# A minibinder against the DprA winged helix domain

The starting design is a helical minibinder of 91 residues that rests its first two helices against a DprA winged helix domain-containing protein from Streptomyces. Every structure and effect described here is a prediction from a structural model, plausible but untested by experiment.

Target sequence: MGGRAVMLIPHRTSGVEESTLPPDHQRILAAVRQAAGPVMARQVGDALGIDVSVRAKLEPLRGRVVRLVDRGWLRKLPDGRFTTCL

Starting design: SNNYSPAELKAINVRLQAEFDDLFRQLNELGLHGDEYFVSNARLFWDDLDDLTEDFHEAIDKGDKKAARRILRKYRRLARRVRRFIRRMRQ

In silico complex, binder last:
Amino acid sequence: MGGRAVMLIPHRTSGVEESTLPPDHQRILAAVRQAAGPVMARQVGDALGIDVSVRAKLEPLRGRVVRLVDRGWLRKLPDGRFTTCL
Amino acid sequence: SNNYSPAELKAINVRLQAEFDDLFRQLNELGLHGDEYFVSNARLFWDDLDDLTEDFHEAIDKGDKKAARRILRKYRRLARRVRRFIRRMRQ
């Protein structure tokens, strides 16, 4: 069995609730959903109160966004911006 | 002139984003995820691309075509850096 750490961000499938995600990831999804259109990671960071001018603070956020895209909770558009899958 | 319309600049961005998707796929295929030097550099490339992507959309949103063109040149420079790194790590 592959390991429990891999299951921290489950793939988005029928029956998997957003509430199963870690709190930080849930906050990211909420911020993207509340945006008026597709967003960039800095815009998400701004909404979450992160000082996006500090690269070291933005890097963990970017990693979480990438994971959410990989697991189907966010969609990366061809132009490099992000939106929710719904 | 050699000036692109905003729509043409956006199309170039889409093409470059696809090119980077391929470059990051090539990085991943090297299988060096346990090598700290490799991971460090790959993260810097990823963060640099994300910075440029955000700057590009900011420039387009402001109608600043000159800035958008400068950013696309930076994309191309970054792509060359990534390709050099892949070649180096393969040797």

Binder helix 2 presents an acidic face to the target's Arg42, Arg55 and Arg62, forming salt bridges through Asp48, Asp50, Asp51, Glu54 and Asp55. Binder helix 1 lays Asn13, Val14 and Gln17 along the target's turn from Pro78 to Gly80, which His57 also reaches from helix 2. Each candidate below is made from the best design so far, called the parent, and is compared with it.

## The acidic face of helix 2

The first candidate combines W46G and E54R, and is predicted to be very harmful. The binder no longer has a reliable placement on the target. In the parent, Trp46 lies against the target's Arg62, Gly63 and Val66, while Glu54 hydrogen-bonds to the target backbone at Ala41 and Arg42 and pairs with Arg42 and Arg62. Glycine removes a broad aromatic surface, and arginine brings positive charge to an already positive site. Either could account for the loss.

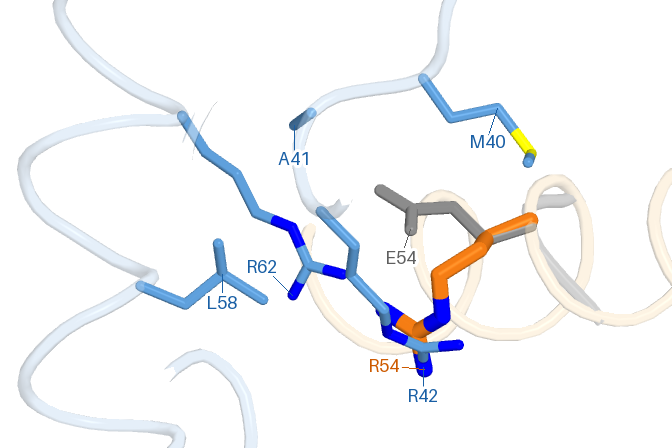
E54R is overlaid on the parent's pose near target Ala41, Arg42 and Arg62, with the old side chain gray, the new one orange and target residues blue. Here and below, any dashes link polar atoms that lie close in one sampled model; the text counts only contacts that most of the models share.

E54K with H57E is also predicted to do great harm, leaving the binding mode uncertain. Lysine again reverses the charge at binder position 54. The parent's His57 fits against target Met40, Asp79 and Arg81 and hydrogen-bonds to the Asp79 backbone. Glutamate lacks both the ring and the ability to donate a hydrogen bond, so both mutations may contribute.

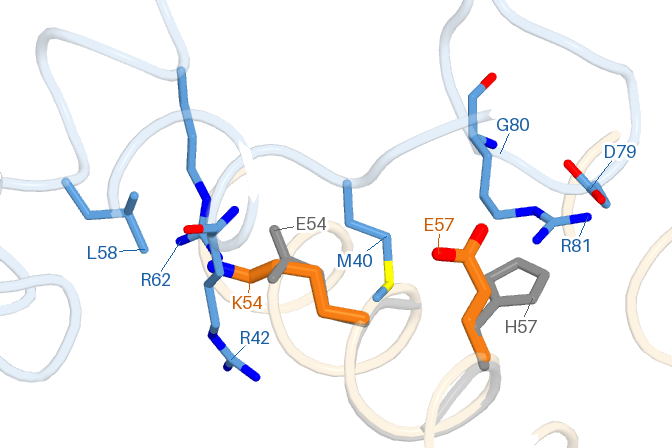
E54K and H57E are overlaid on the parent's pose beside target Met40, Arg42, Arg62 and Asp79.

The pair D51E and D55A is predicted to be harmless but brings no gain, so the parent stays. Binder Glu51 keeps the aspartate's salt bridges to target Arg42 and Arg62 and leans against the latter, but loses Arg55. Binder Ala55 gives up a bridge to target Arg42. Elsewhere, the binder's Gln17 gains a hydrogen bond to target Lys76, and its Glu54 loses one to Ala41. Some of the acidic face thus appears dispensable.

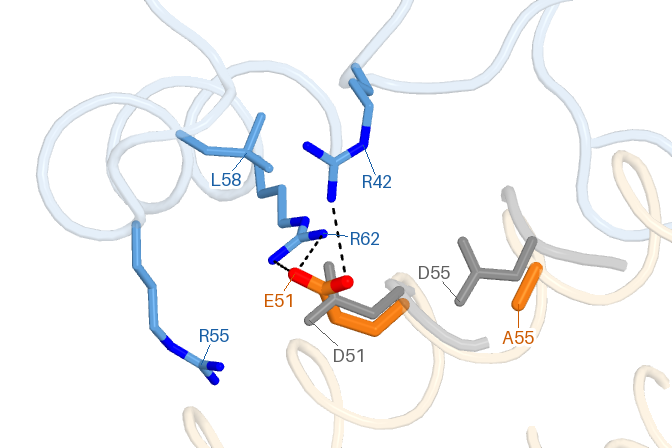
D51E and D55A are shown with target Arg42, Arg55 and Arg62.

## Helix 1 and the target's Asp79 loop

V14I and R15Y together are predicted to be neutral, and neither is kept. Isoleucine covers target Pro78 and Asp79 as valine does, while binder position 15 makes no lasting contact as either arginine or tyrosine.

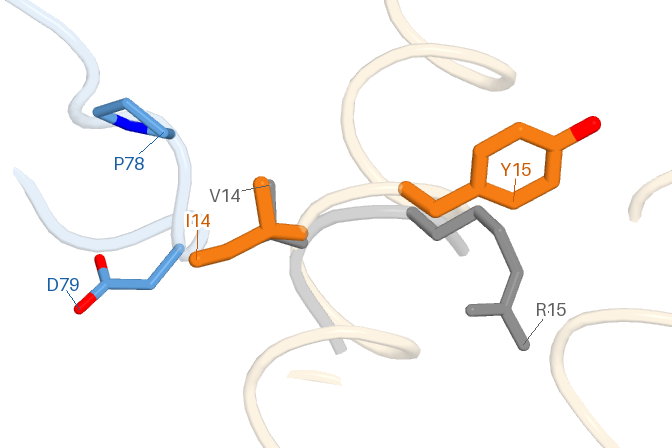
V14I and R15Y are shown with target Pro78 and Asp79.

The next candidate carries N13L, V14I and Q17M, a set that is predicted to be helpful and becomes the parent. Binder Leu13 rests against target Asp79 where asparagine hydrogen-bonded to its backbone, and Ile14 keeps valine's contacts. Binder Met17 only grazes target Lys76, Pro78 and Gly80, whereas glutamine lay against Asp79 and Gly80. Greater nonpolar coverage of the loop may help, but the contacts do not clearly explain the gain. Some are even lost, including the salt bridge from binder Asp21 to target Lys76.

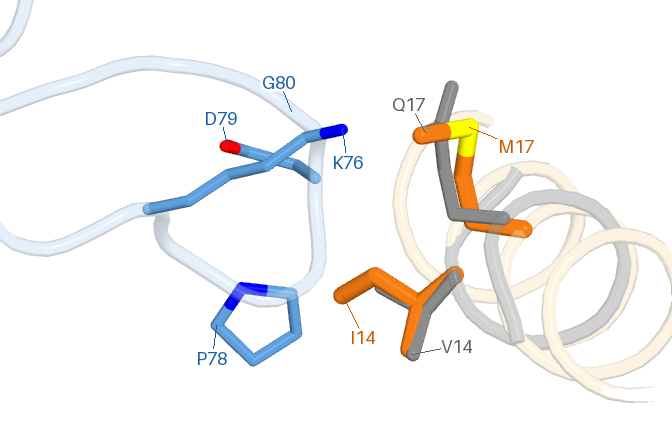
Q17M and V14I are shown beside target Lys76, Pro78, Asp79 and Gly80.

## Around the target's Glu59 and Asp79

D47S with R80K is predicted to help, and both mutations are carried forward. The parent's Asp47 forms a salt bridge with target Arg55 but sits close to the like charge of target Glu59. Serine, small and neutral, hydrogen-bonds to both. Binder position 80, on helix 3, has no stable contact before or after, so relief of repulsion at position 47 is the likelier cause, although it is not tested alone.

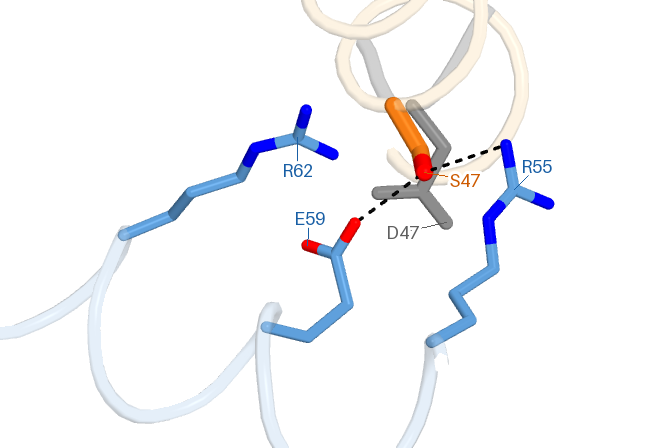
D47S is shown with target Arg55, Glu59 and Arg62.

For L13D with D48E, the prediction is severe harm, with no well-defined complex. Binder Leu13 touches target Asp79, so an aspartate there would put two negative charges together. The change at binder position 48 preserves the charge that pairs with target Arg55 and seems the milder one, though its extra length could matter.

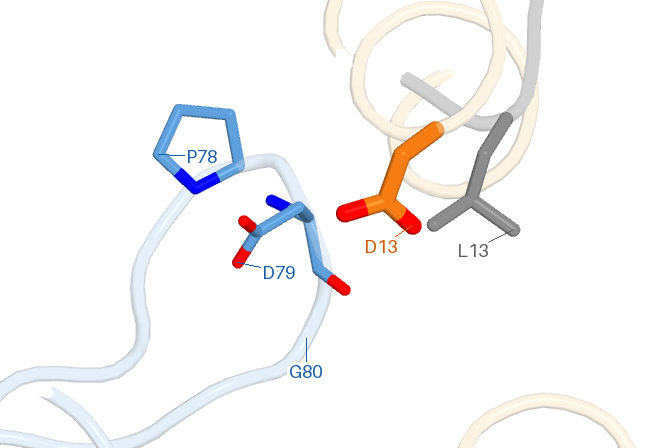
L13D is overlaid on the parent's pose near target Pro78, Asp79 and Gly80.

A candidate bearing S47E and T53Q is predicted to be harmful. Binder Glu47 trades serine's hydrogen bonds for a salt bridge to target Arg55 and returns negative charge to the vicinity of target Glu59, which binder Asp50 now also approaches. Binder Gln53 only brushes target Met40, where threonine sat against it. Renewed repulsion fits the earlier result at position 47, but looser packing may share the blame.

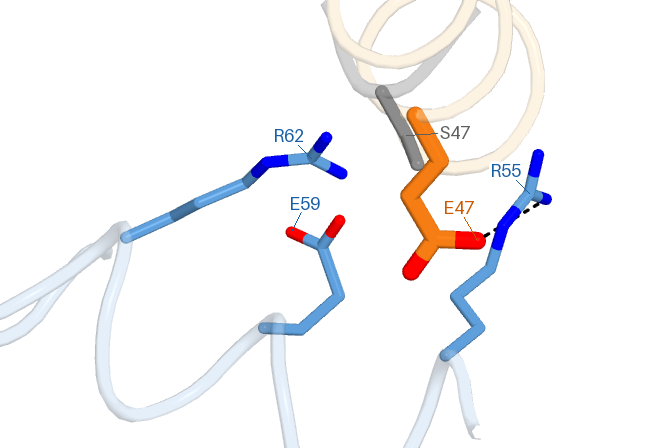
S47E is shown with target Arg55, Glu59 and Arg62.

## The arginine patch and its borders

Together, D55Y, H57I and E58R are predicted to be very harmful, and the binder finds no dependable position. The parent's Asp55 and Glu58 both pair with target Arg42, and this candidate removes one charge and reverses the other. Isoleucine also cannot reproduce a histidine side chain's hydrogen bond to the target's Asp79 backbone.

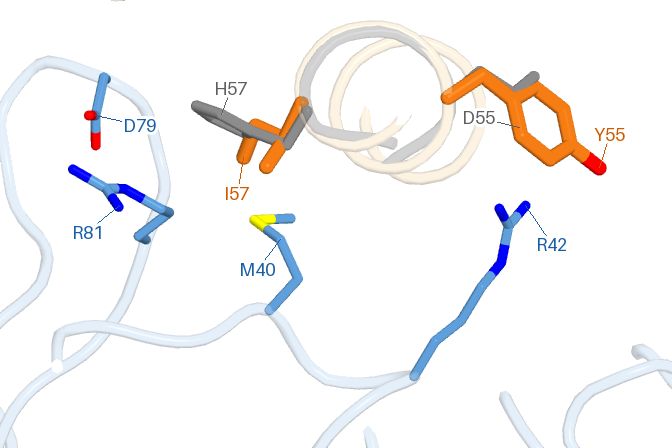
H57I and D55Y are overlaid on the parent's pose near target Met40, Arg42, Asp79 and Arg81.

Great harm is likewise predicted for E54I with E58D, which leaves the docking unresolved. Isoleucine offers bulk toward target Met40 but cannot take over glutamate's backbone hydrogen bonds or its bridge to target Arg62. Binder Asp58 retains its charge with a shorter reach, so the loss of Glu54 is the stronger suspect.

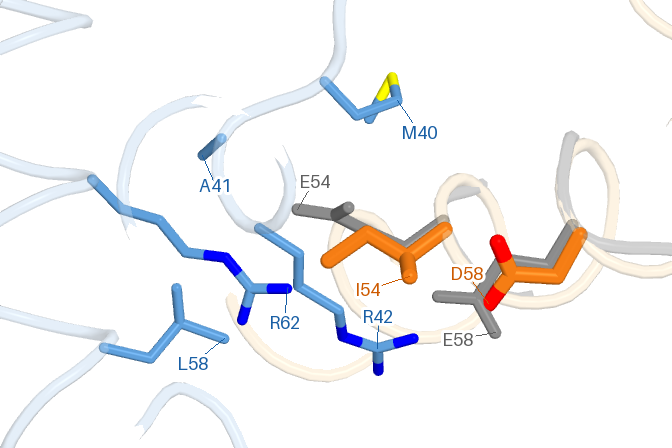
E54I and E58D are overlaid on the parent's pose beside target Met40, Ala41, Arg42 and Arg62.

K10V with D51Y is predicted to be harmful, though the complex still forms in the model. Binder Tyr51 lies against target Arg55, Leu58 and Arg62 and hydrogen-bonds to Glu59, but forfeits aspartate's bridges to Arg42, Arg55 and Arg62. Nearby, the binder's Ser47 loses its bond to target Glu59, and its Asp48 loses the bridge to Arg55. Binder Val10 removes a positive charge near target Arg81 and just reaches Asp79. The added packing apparently fails to repay the lost charge pairing.

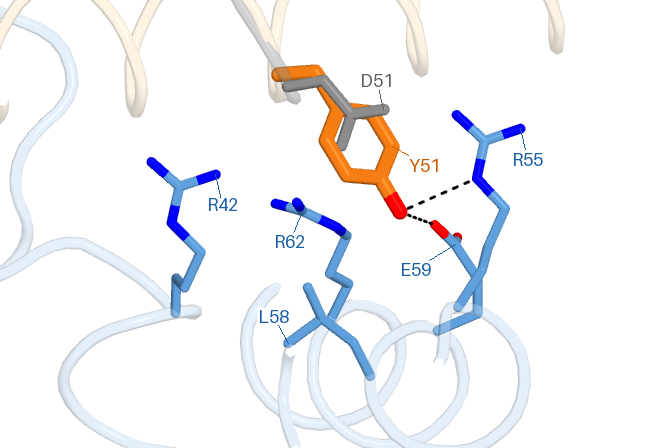
D51Y is shown among target Arg42, Arg55, Leu58, Glu59 and Arg62.

The combination of L13E and E58Q is predicted to be strongly harmful, and no trustworthy arrangement emerges. Once more an acid replaces the leucine beside target Asp79, suggesting repulsion. Glutamine at binder position 58 also removes a salt bridge to target Arg42, and the two effects cannot be separated.

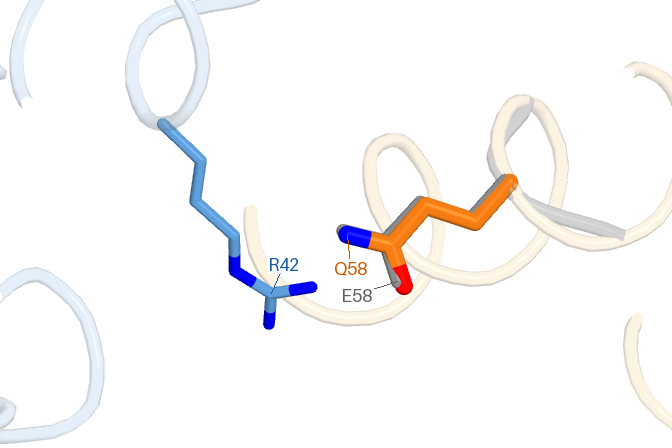
E58Q is overlaid on the parent's pose beside target Arg42.

With D50W and E54N, the predicted harm is again large, and the binder's placement becomes uncertain. The parent's Asp50 lies against target Arg62, where tryptophan may be too bulky. Asparagine at binder position 54 can form hydrogen bonds, but it is uncharged and probably too short to reach the target backbone as glutamate does.

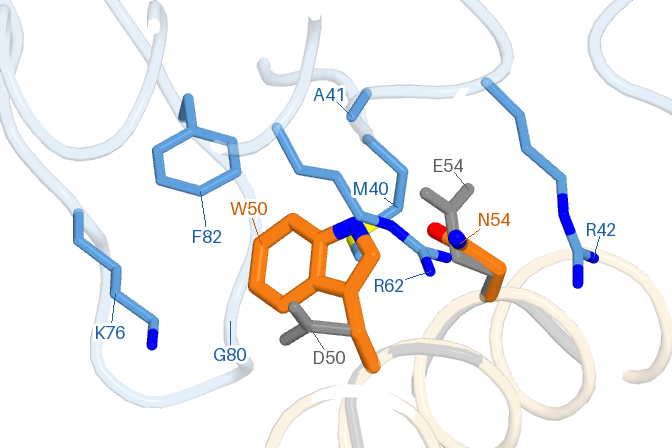
E54N and D50W are overlaid on the parent's pose near target Ala41, Arg42, Arg62 and Phe82.

## Across the loop and the helical face

L13Q with D48L is predicted to be helpful, and this candidate becomes the parent. Binder Gln13 stays against target Asp79, as leucine does, and adds a hydrogen bond to its backbone. A neutral amide can do this without the repulsion expected of an acid. Binder Leu48 gives up the bridge to target Arg55 and has no persistent partner. Meanwhile, binder Asp50 gains a bridge to target Arg62, binder Asp51 loses its bridge to Arg42, and binder Lys10 is no longer near target Arg81. The new hydrogen bond is a plausible source of the gain, but neither mutation is isolated.

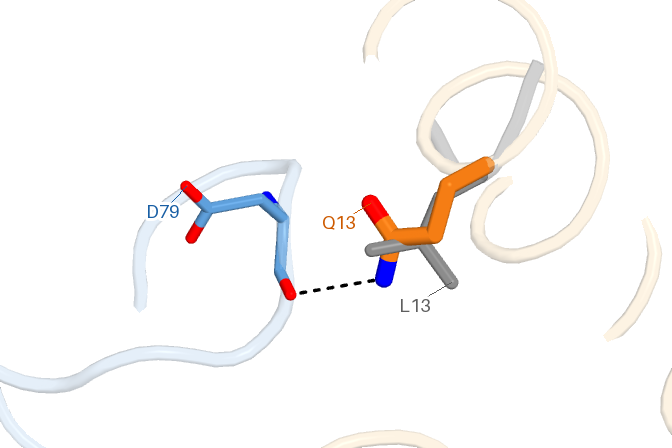
L13Q is shown with target Asp79.

Combining Q13I, E54Y and H57N is predicted to be very harmful, with no convincing binding mode. In the parent, all of these positions hydrogen-bond to the target backbone, at Ala41, Arg42 or Asp79. Isoleucine has no polar side chain, tyrosine is bulky and uncharged, and asparagine offers less surface than histidine, so several supports probably fail at once.

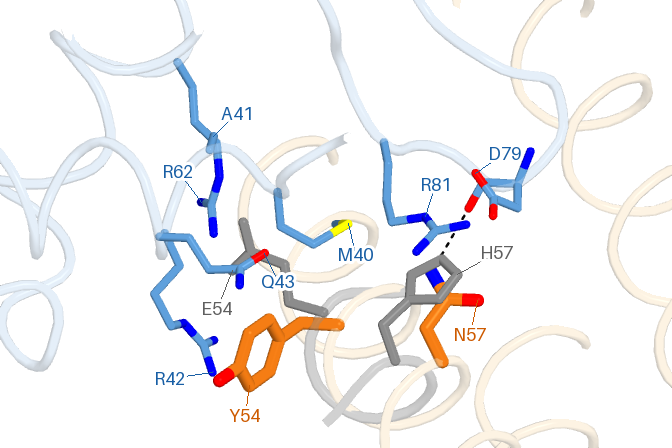
E54Y and H57N are shown with target Met40, Arg42, Arg62, Asp79 and Arg81.

The candidate with I14N, S47Q and E54V is predicted to suffer severe harm and has no settled orientation. Asparagine makes the contact with target Pro78 more polar, and glutamine may overfill serine's place by target Arg55 and Glu59. Valine removes the carboxylate of binder Glu54, a loss shared by several other heavily impaired candidates.

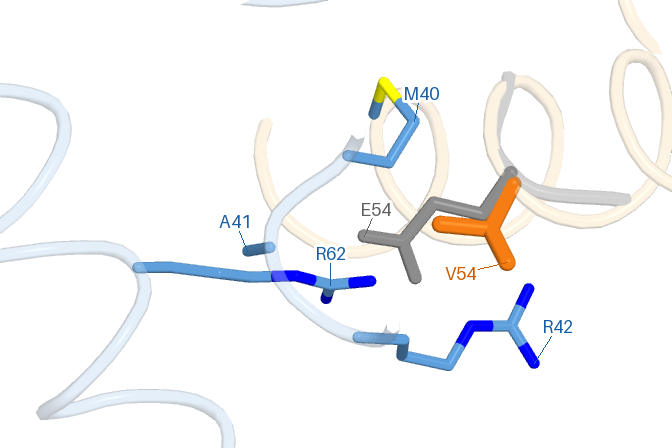
E54V is overlaid on the parent's pose near target Met40, Ala41, Arg42 and Arg62.

D50Y and D51Q are jointly predicted to be very harmful, leaving the complex ill-defined even with binder Glu54 intact. Both parent aspartates pair with target Arg62, and Asp51 also bridges to target Arg55. Neutral replacements probably leave these arginines short of partners, and tyrosine may add crowding.

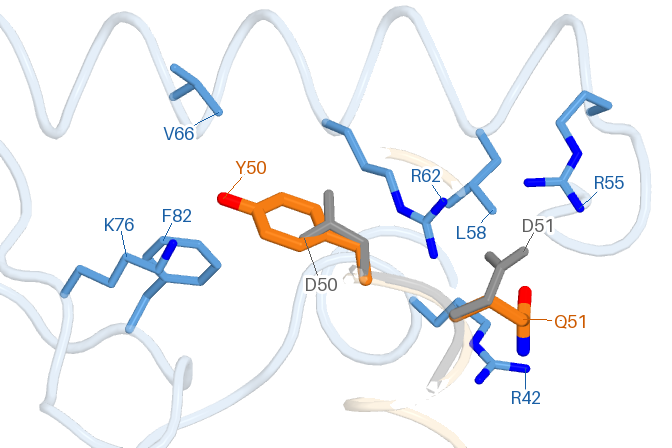
D50Y and D51Q are overlaid on the parent's pose beside target Arg42, Arg55 and Arg62.

## The whole interface

The best design is the candidate that introduces L13Q and D48L. Relative to the start it carries N13Q, V14I, Q17M, D47S, D48L and R80K, and it is predicted to be far better, with a confidently modelled interface.

Final design: SNNYSPAELKAIQIRLMAEFDDLFRQLNELGLHGDEYFVSNARLFWSLLDDLTEDFHEAIDKGDKKAARRILRKYRRLAKRVRRFIRRMRQ

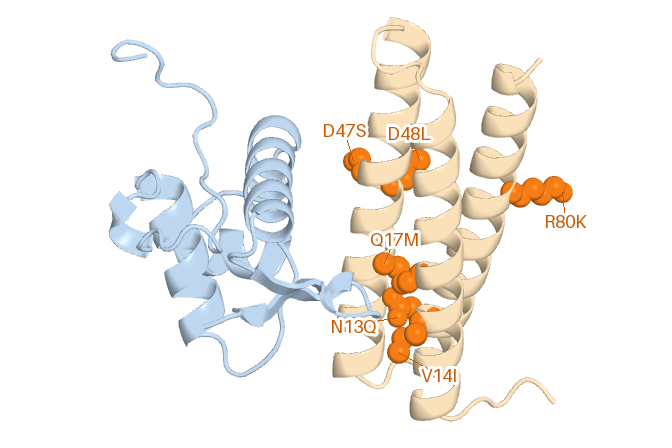
The final complex is shown with the target pale blue, the binder pale orange and the side chains that differ from the start as orange spheres.

The predictions favor an acidic core on binder helix 2, with Asp50, Asp51 and Glu54 facing the target's arginines. Glu54 combines charge pairing, packing and backbone hydrogen bonds, and every candidate replacing it fares far worse, although always alongside other mutations. Binder position 51 appears to accept either acid, while the charges at positions 48 and 55 can be spared in the combinations tried. Binder His57, which links target Met40 to the Asp79 loop, also looks worth keeping.

Near the target's own acids, the predictions favor neutral binder residues: a small serine at position 47, and glutamine at position 13 accompanied by nonpolar side chains at 14 and 17. They argue against acids at positions 13 and 47, and against positive, bulky or uncharged replacements in the acidic core.